# Substitutions in a minibinder against a clostridial acyl carrier protein

The target was an acyl carrier protein from Clostridia.

Target sequence: MTAKDLRDRIESLCTHVLFEYNEKECGVDPFNAKHFDVWCGDDFMEAHSIDEVMKTPFFDGKALEDIVDLLENVEGM

Starting binder sequence: NSLKTATAADVERAVEEFRRATTADRGRVRVEMPDGVAEVEVIRTGNRFHLTFRDPEGDFAIVLAHLDADGEIVPRPESVEFRKPPQ

Structure prediction before any mutation:
Amino acid sequence: MTAKDLRDRIESLCTHVLFEYNEKECGVDPFNAKHFDVWCGDDFMEAHSIDEVMKTPFFDGKALEDIVDLLENVEGM
Amino acid sequence: NSLKTATAADVERAVEEFRRATTADRGRVRVEMPDGVAEVEVIRTGNRFHLTFRDPEGDFAIVLAHLDADGEIVPRPESVEFRKPPQ
Repeated sequence: MTAKDLRDRIESLCTHVLFEYNEKECGVDPFNAKHFDVWCGDDFMEAHSIDEVMKTPFFDGKALEDIVDLLENVEGM
Repeated sequence: NSLKTATAADVERAVEEFRRATTADRGRVRVEMPDGVAEVEVIRTGNRFHLTFRDPEGDFAIVLAHLDADGEIVPRPESVEFRKPPQ
């Protein structure tokens, strides 16, 4: 899975996107193009664009686009 | 046959039915709504419930609910229109 594939899935706004990173449960809840909830374990942020979702260093100080290869069990629901 | 809106009450019923039916972190429940029945896929992470409502036509609504400090179910957003699936 590429960063583009993950970005496209999230930006489609069609599913919650769930995954594991560093043995924590994480995900993105896409409510609309300007409102996403991003969470990882107990950490949480609101993002207001897909770029913010992909580029903010939220995941243990790393941006989602930089850790795609390290994500486990990526799924939509 | 198409559902139009998932309300806060619909979300509360979905979470309550999920919690009654199982202690697992995942499941599906059926919710009777004024305009028909939705199948709701639920994934629980801690105090958050990630819900996808689907009607028989495949239209869907994406909802989050969480338990507040008093144990009350708080949906987000409070009301969601069903959307057609892509393609």

All structures and effects on binding below are a model's predictions, plausible at best and never measured.

## 1. Arg48Asn

Arg48, on strand 4 of the binder, only grazed the target's Trp39 and Gly41. With asparagine there, predicted affinity was lower, and the starting design remained the template. The mutant could not be placed reliably on the target, so its contacts offered no explanation.

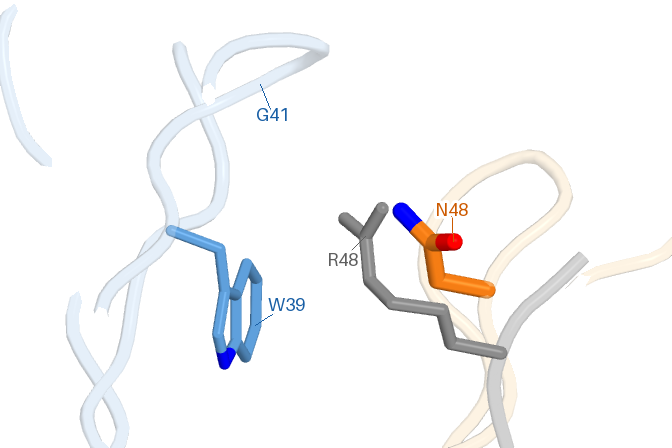
Arg48Asn beside target Trp39 and Gly41, with the old side chain in gray, the new one in orange and target residues in blue. Throughout, dashed lines are the polar contacts of just the one model drawn; some don't hold up in repeat predictions, and the text doesn't count them.

## 2. Arg76Ile

On binder strand 6, Arg76 formed salt bridges with target Asp37 and Glu46 and a hydrogen bond with His35. The calculation disfavored isoleucine. No dependable pose emerged, but a short hydrocarbon side chain cannot make those polar interactions, which was the likely cost.

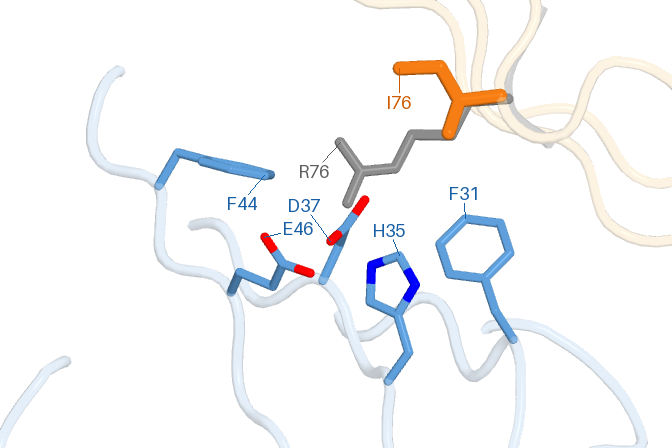
Arg76Ile with target Phe31, His35, Asp37, Phe44 and Glu46.

## 3. Glu17Leu

Glu17 sat on the binder's first helix and had no lasting contact with the target. Substituting leucine left predicted affinity about the same, and the template was kept. Leucine made no stable contact either, suggesting that the position lay too far from the interface to matter.

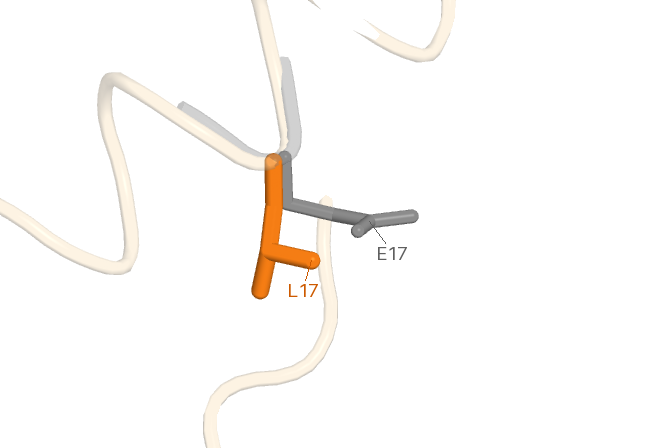
Glu17Leu, with no target residue near enough to be shown.

## 4. Ile62Leu

Ile62, on binder strand 5, rested against target Cys14, Thr15 and His16. Its isomer leucine made the modelled interaction much stronger, and this mutant became the template.

Leu62 kept those partners and also reached target Pro30. Binder His50 gained contact with target Leu18, and binder Leu64 with Asp29, although several contacts with target Met77 disappeared. Moving the side chain's branch one carbon away from the backbone probably gave a closer fit.

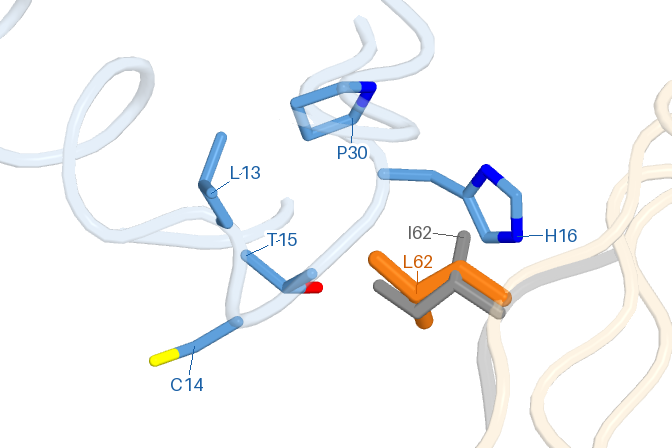
Ile62Leu among target Leu13, Cys14, Thr15, His16 and Pro30.

## 5. Pro77Val

Pro77 lay in a binder loop against the ring of target Phe31. The calculation was essentially indifferent to valine, which was not adopted. Val77 only brushed target His35, while binder Arg76 came into contact with Phe31, perhaps making up for the lost proline contact.

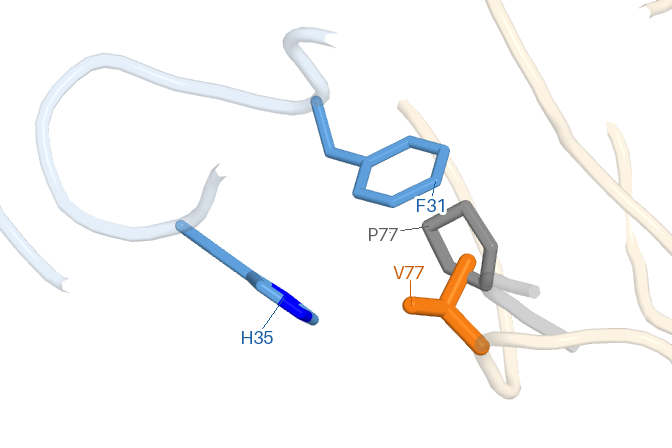
Pro77Val near target Phe31 and His35.

## 6. Leu64Phe

Leu64, on binder strand 5, touched target Asp29 and Phe31. Phenylalanine lowered predicted affinity and was set aside. It still met Phe31 but no longer Asp29, and the return of contacts with target Met77 elsewhere did not compensate. The rigid ring may have been too bulky for this spot.

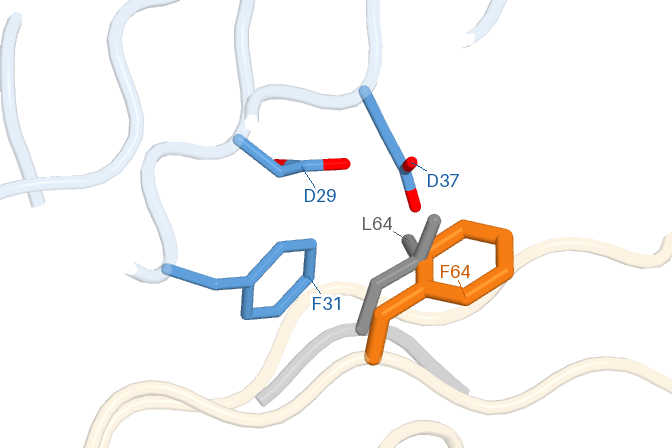
Leu64Phe facing target Asp29, Phe31 and Asp37.

## 7. Asp25Arg

Asp25, in a binder loop, had no consistent partner on the target. Reversing its charge with arginine was favored by the calculation, and the substitution joined Ile62Leu in the template.

Arg25 formed salt bridges with the target's Glu25 and Glu75, and binder Glu41, Ile43 and Thr52 regained contact with target Met77. The benefit could have come from removing a negative charge near an acidic patch as well as from the new ion pairs.

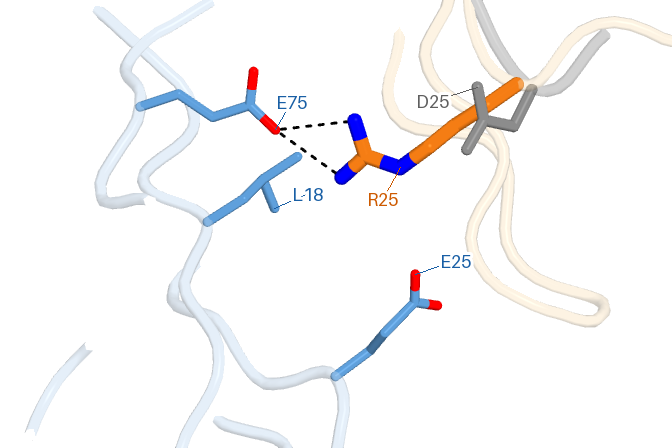
Binder Asp25Arg with target Leu18, Glu25 and Glu75.

## 8. His50Asn

From binder strand 4, His50 nestled among target His16, Leu18 and Trp39 and hydrogen-bonded to Asp29. The modelled interaction became much weaker with asparagine, so histidine stayed.

Asn50 hydrogen-bonded to both Asp29 and His16 and touched target Met77, but lost Leu18 and Trp39. Binder Arg48 and Arg83 also lost contacts with target Gly41 and Leu13, respectively. Hydrogen bonding apparently could not replace the packing surface of the histidine ring.

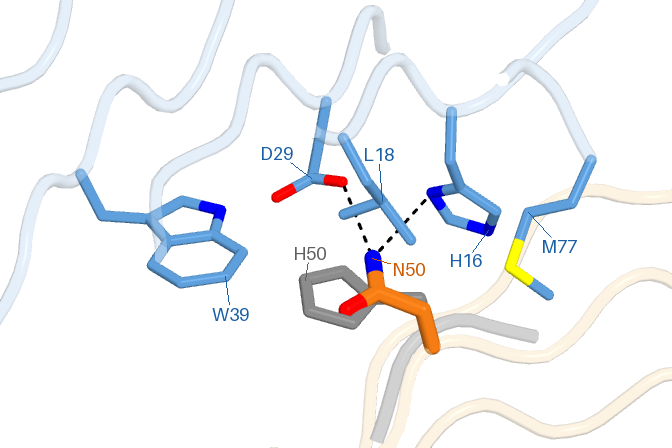
His50Asn amid target His16, Leu18, Asp29, Trp39 and Met77.

## 9. Leu62Pro

The template's Leu62 contacted target Cys14, Thr15, His16 and Pro30. Predicted affinity was far lower with proline, which was dropped. Pro62 retained only His16, and the binder shifted, giving up contacts with target Met77 and Glu25. Proline is short, lacks a backbone NH and suits strands poorly, so it probably both removed packing and distorted strand 5.

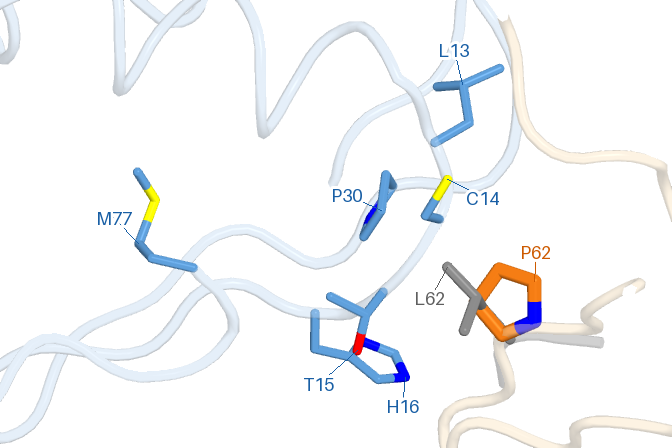
Leu62Pro with target Leu13 through His16, Pro30 and Met77.

## 10. Glu41Leu

Glu41, on binder strand 3, leaned on Met77, the last residue of the target sequence. Leucine was disfavored by the calculation, leaving the template unchanged. It found no stable partner, and binder Ile43 and Thr52 also let go of Met77. A more hydrophobic side chain seemingly unsettled the local arrangement instead of improving packing on the methionine.

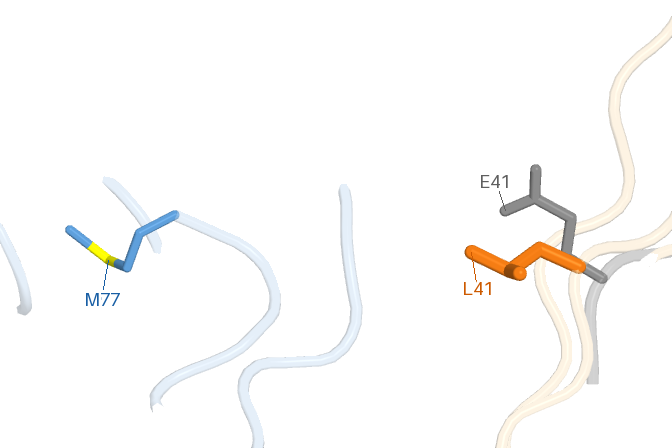
Glu41Leu and target Met77.

## 11. Pro86Phe

Pro86, in a loop near the binder's C-terminus, lay against target Cys14. Phenylalanine weakened the modelled interaction and was not retained. The larger side chain made no persistent target contact. Proline's restricted backbone may have been what held this tail against the target.

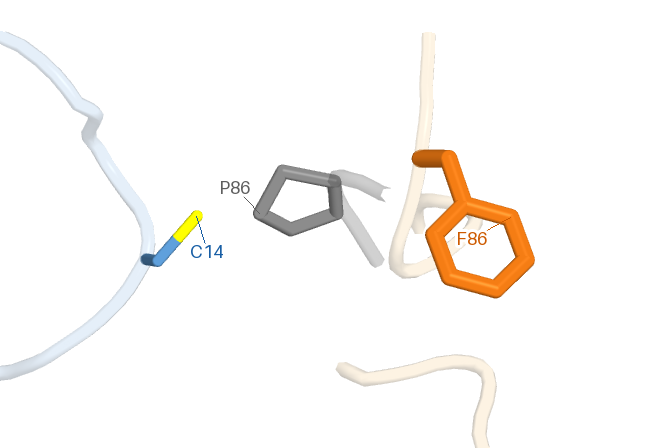
Pro86Phe and target Cys14.

## 12. Leu62Tyr

This mutant put tyrosine where binder Leu62 met target Cys14, Thr15, His16 and Pro30. The calculation strongly disfavored it, and leucine remained. The complex was too uncertain for contacts to be read, though a large ring with a polar tip plausibly did not fit the space leucine occupied.

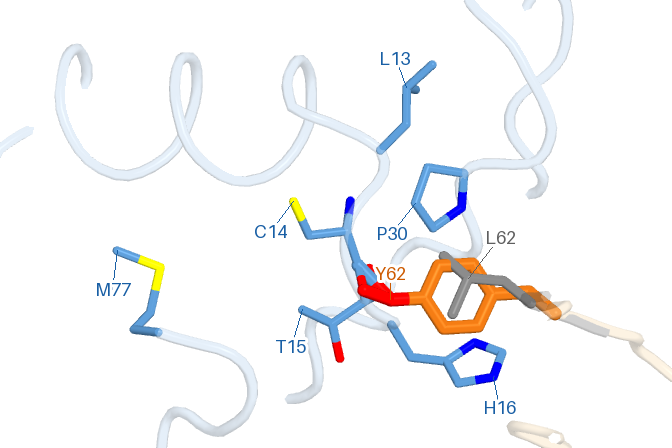
Leu62Tyr with target Leu13 through His16, Pro30 and Met77.

## 13. Glu41Lys

Lysine reversed the charge of binder Glu41, which rested on target Met77. Predicted affinity came out lower, and the template stood. Lys41 made only glancing contact with Met77, while binder His50 began to touch it. Together with the leucine result, this suggested a preference for glutamate, although the contacts did not show why.

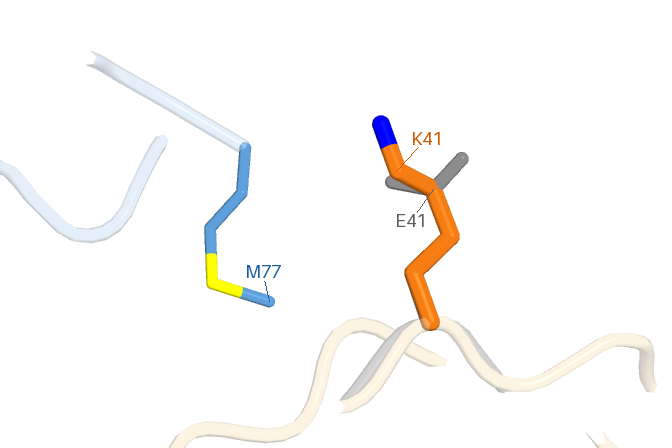
Glu41Lys and target Met77.

## 14. Leu51Tyr

Leu51, on binder strand 4, engaged the target only through a backbone hydrogen bond to His16. With tyrosine, the modelled interaction was far weaker, and the substitution was discarded.

The backbone bond survived, and the only loss was between binder Leu64 and target Asp29, which hardly explained so large an effect. One possibility was that the bulky ring disturbed the binder's own packing.

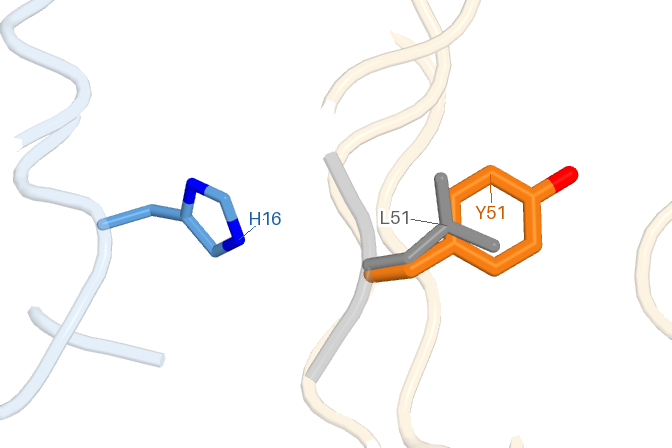
Leu51Tyr beside target His16.

## 15. Arg26Ile

Arg26, on binder strand 2, formed a salt bridge with target Glu75. Isoleucine gave lower predicted affinity and was not carried forward. Ile26 touched target Met77 instead, and binder Arg83 lost contact with target Leu13. The new nonpolar contact was apparently worth less than the ion pair.

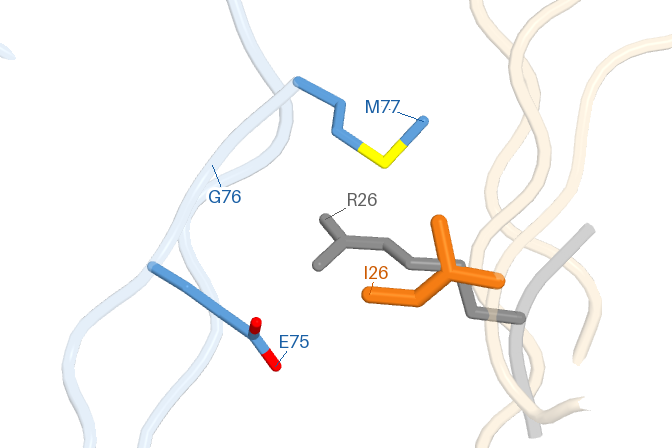
Arg26Ile with target Glu75, Gly76 and Met77.

## 16. Leu64Ala

In the current template, Leu64 lay against target Asp29, Phe31 and Asp37. Shortening it to alanine made predicted affinity much higher, and this mutant became the template.

Ala64 touched only Phe31. Binder Arg76 added packing against target Glu46, while binder Glu41 and Thr52 lost their packing on Met77. Since alanine outranked leucine, and leucine had outranked phenylalanine, the likely gain was relief of crowding, with less hydrocarbon pressed against the target's aspartates.

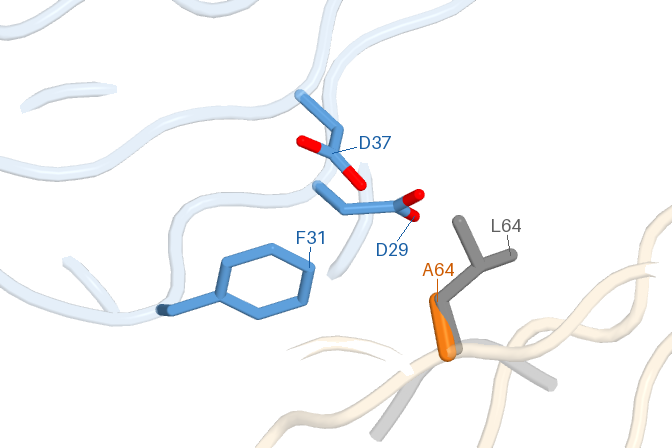
Leu64Ala facing target Asp29, Phe31 and Asp37.

## 17. Arg76Glu

Binder Arg76 now paired with target Asp37 and Glu46 and also lay along Phe31. Glutamate was heavily disfavored by the calculation, so arginine was kept.

Glu76 brought a negative charge near Asp37, and the binder moved. Its Arg48 took over the salt bridge to Asp37, but contacts with target Glu25, Glu75 and Met77 were lost. Repulsion in place of attraction probably drove the rearrangement.

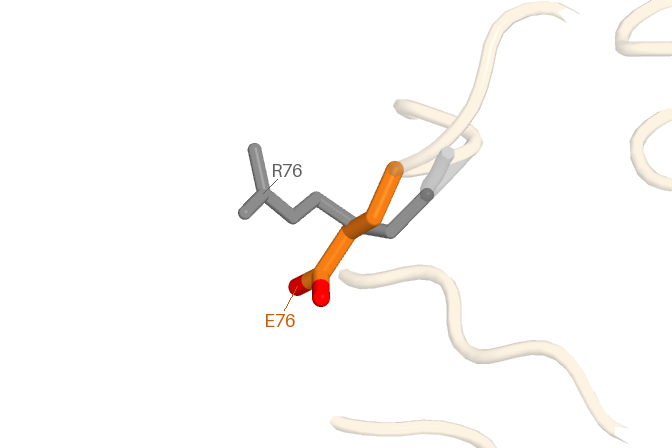
Arg76Glu, with the template overlaid on the mutant's pose and no target residue near enough to be shown.

## 18. Arg25His

The binder's loop residue Arg25 held a salt bridge to target Glu75. The modelled interaction hardly changed with histidine, and the template kept arginine. His25 had no lasting target contact, so the bridge appeared dispensable here. The earlier gain from Asp25Arg may therefore have come largely from removing the aspartate.

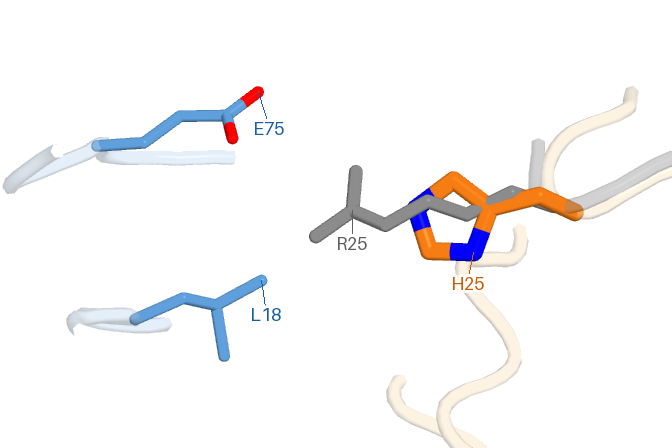
Arg25His with target Leu18 and Glu75.

## 19. Leu51Glu

Glutamate replaced binder Leu51, whose backbone hydrogen-bonded to target His16. Predicted affinity stayed about level, and the substitution was not adopted. The backbone bond persisted, though binder Ile43 lost contact with target Met77. Tolerance of a charged, flexible residue suggested that tyrosine's difficulty had been size or shape rather than polarity.

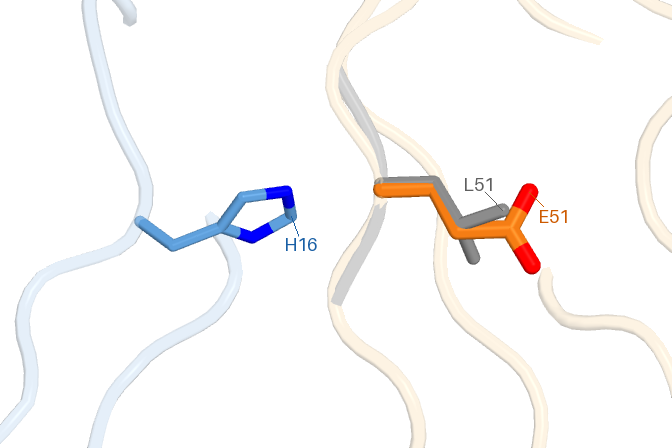
Leu51Glu beside target His16.

## The best design

The best design carried Asp25Arg/Ile62Leu/Leu64Ala, and its predicted affinity was far higher than that of the starting binder. Its interface was modelled with confidence.

Final binder sequence: NSLKTATAADVERAVEEFRRATTARRGRVRVEMPDGVAEVEVIRTGNRFHLTFRDPEGDFALVAAHLDADGEIVPRPESVEFRKPPQ

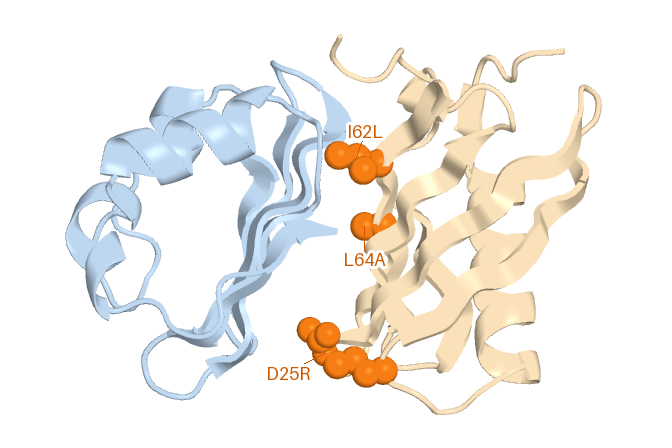
The whole final complex, with the target in pale blue, the binder in pale orange and the side chains that differ from the start as orange spheres.

## What this target wants from a binder

The predictions favored an interface built on binder strands 4 and 5, with backbone hydrogen bonds from positions 51 and 63 to target His16. Around these, shape mattered greatly. Position 62 did best with leucine, which spanned target Cys14 through His16 and Pro30. Position 50 favored histidine, which combined ring packing on target His16, Leu18 and Trp39 with a hydrogen bond to Asp29. Position 64, opposite target Phe31, favored a side chain as small as alanine.

Toward the target's acidic patches, the calculation preferred arginine at binder position 76, facing Asp37 and Glu46, and at 26, facing Glu75. At binder position 25, avoiding a negative charge seemed to matter more than making a salt bridge. The binder's Glu41, Arg48 and Pro86 were also preferred to the replacements tried, despite modest contacts, whereas positions 17 and 77 each tolerated a substitution.

The predictions argued against aromatic side chains at binder positions 51, 62, 64 and 86, proline at 62, asparagine at 50, and hydrophobic replacements for Arg26 or Arg76. They also strongly disfavored an acidic residue at 76, where the target presents carboxylates of its own.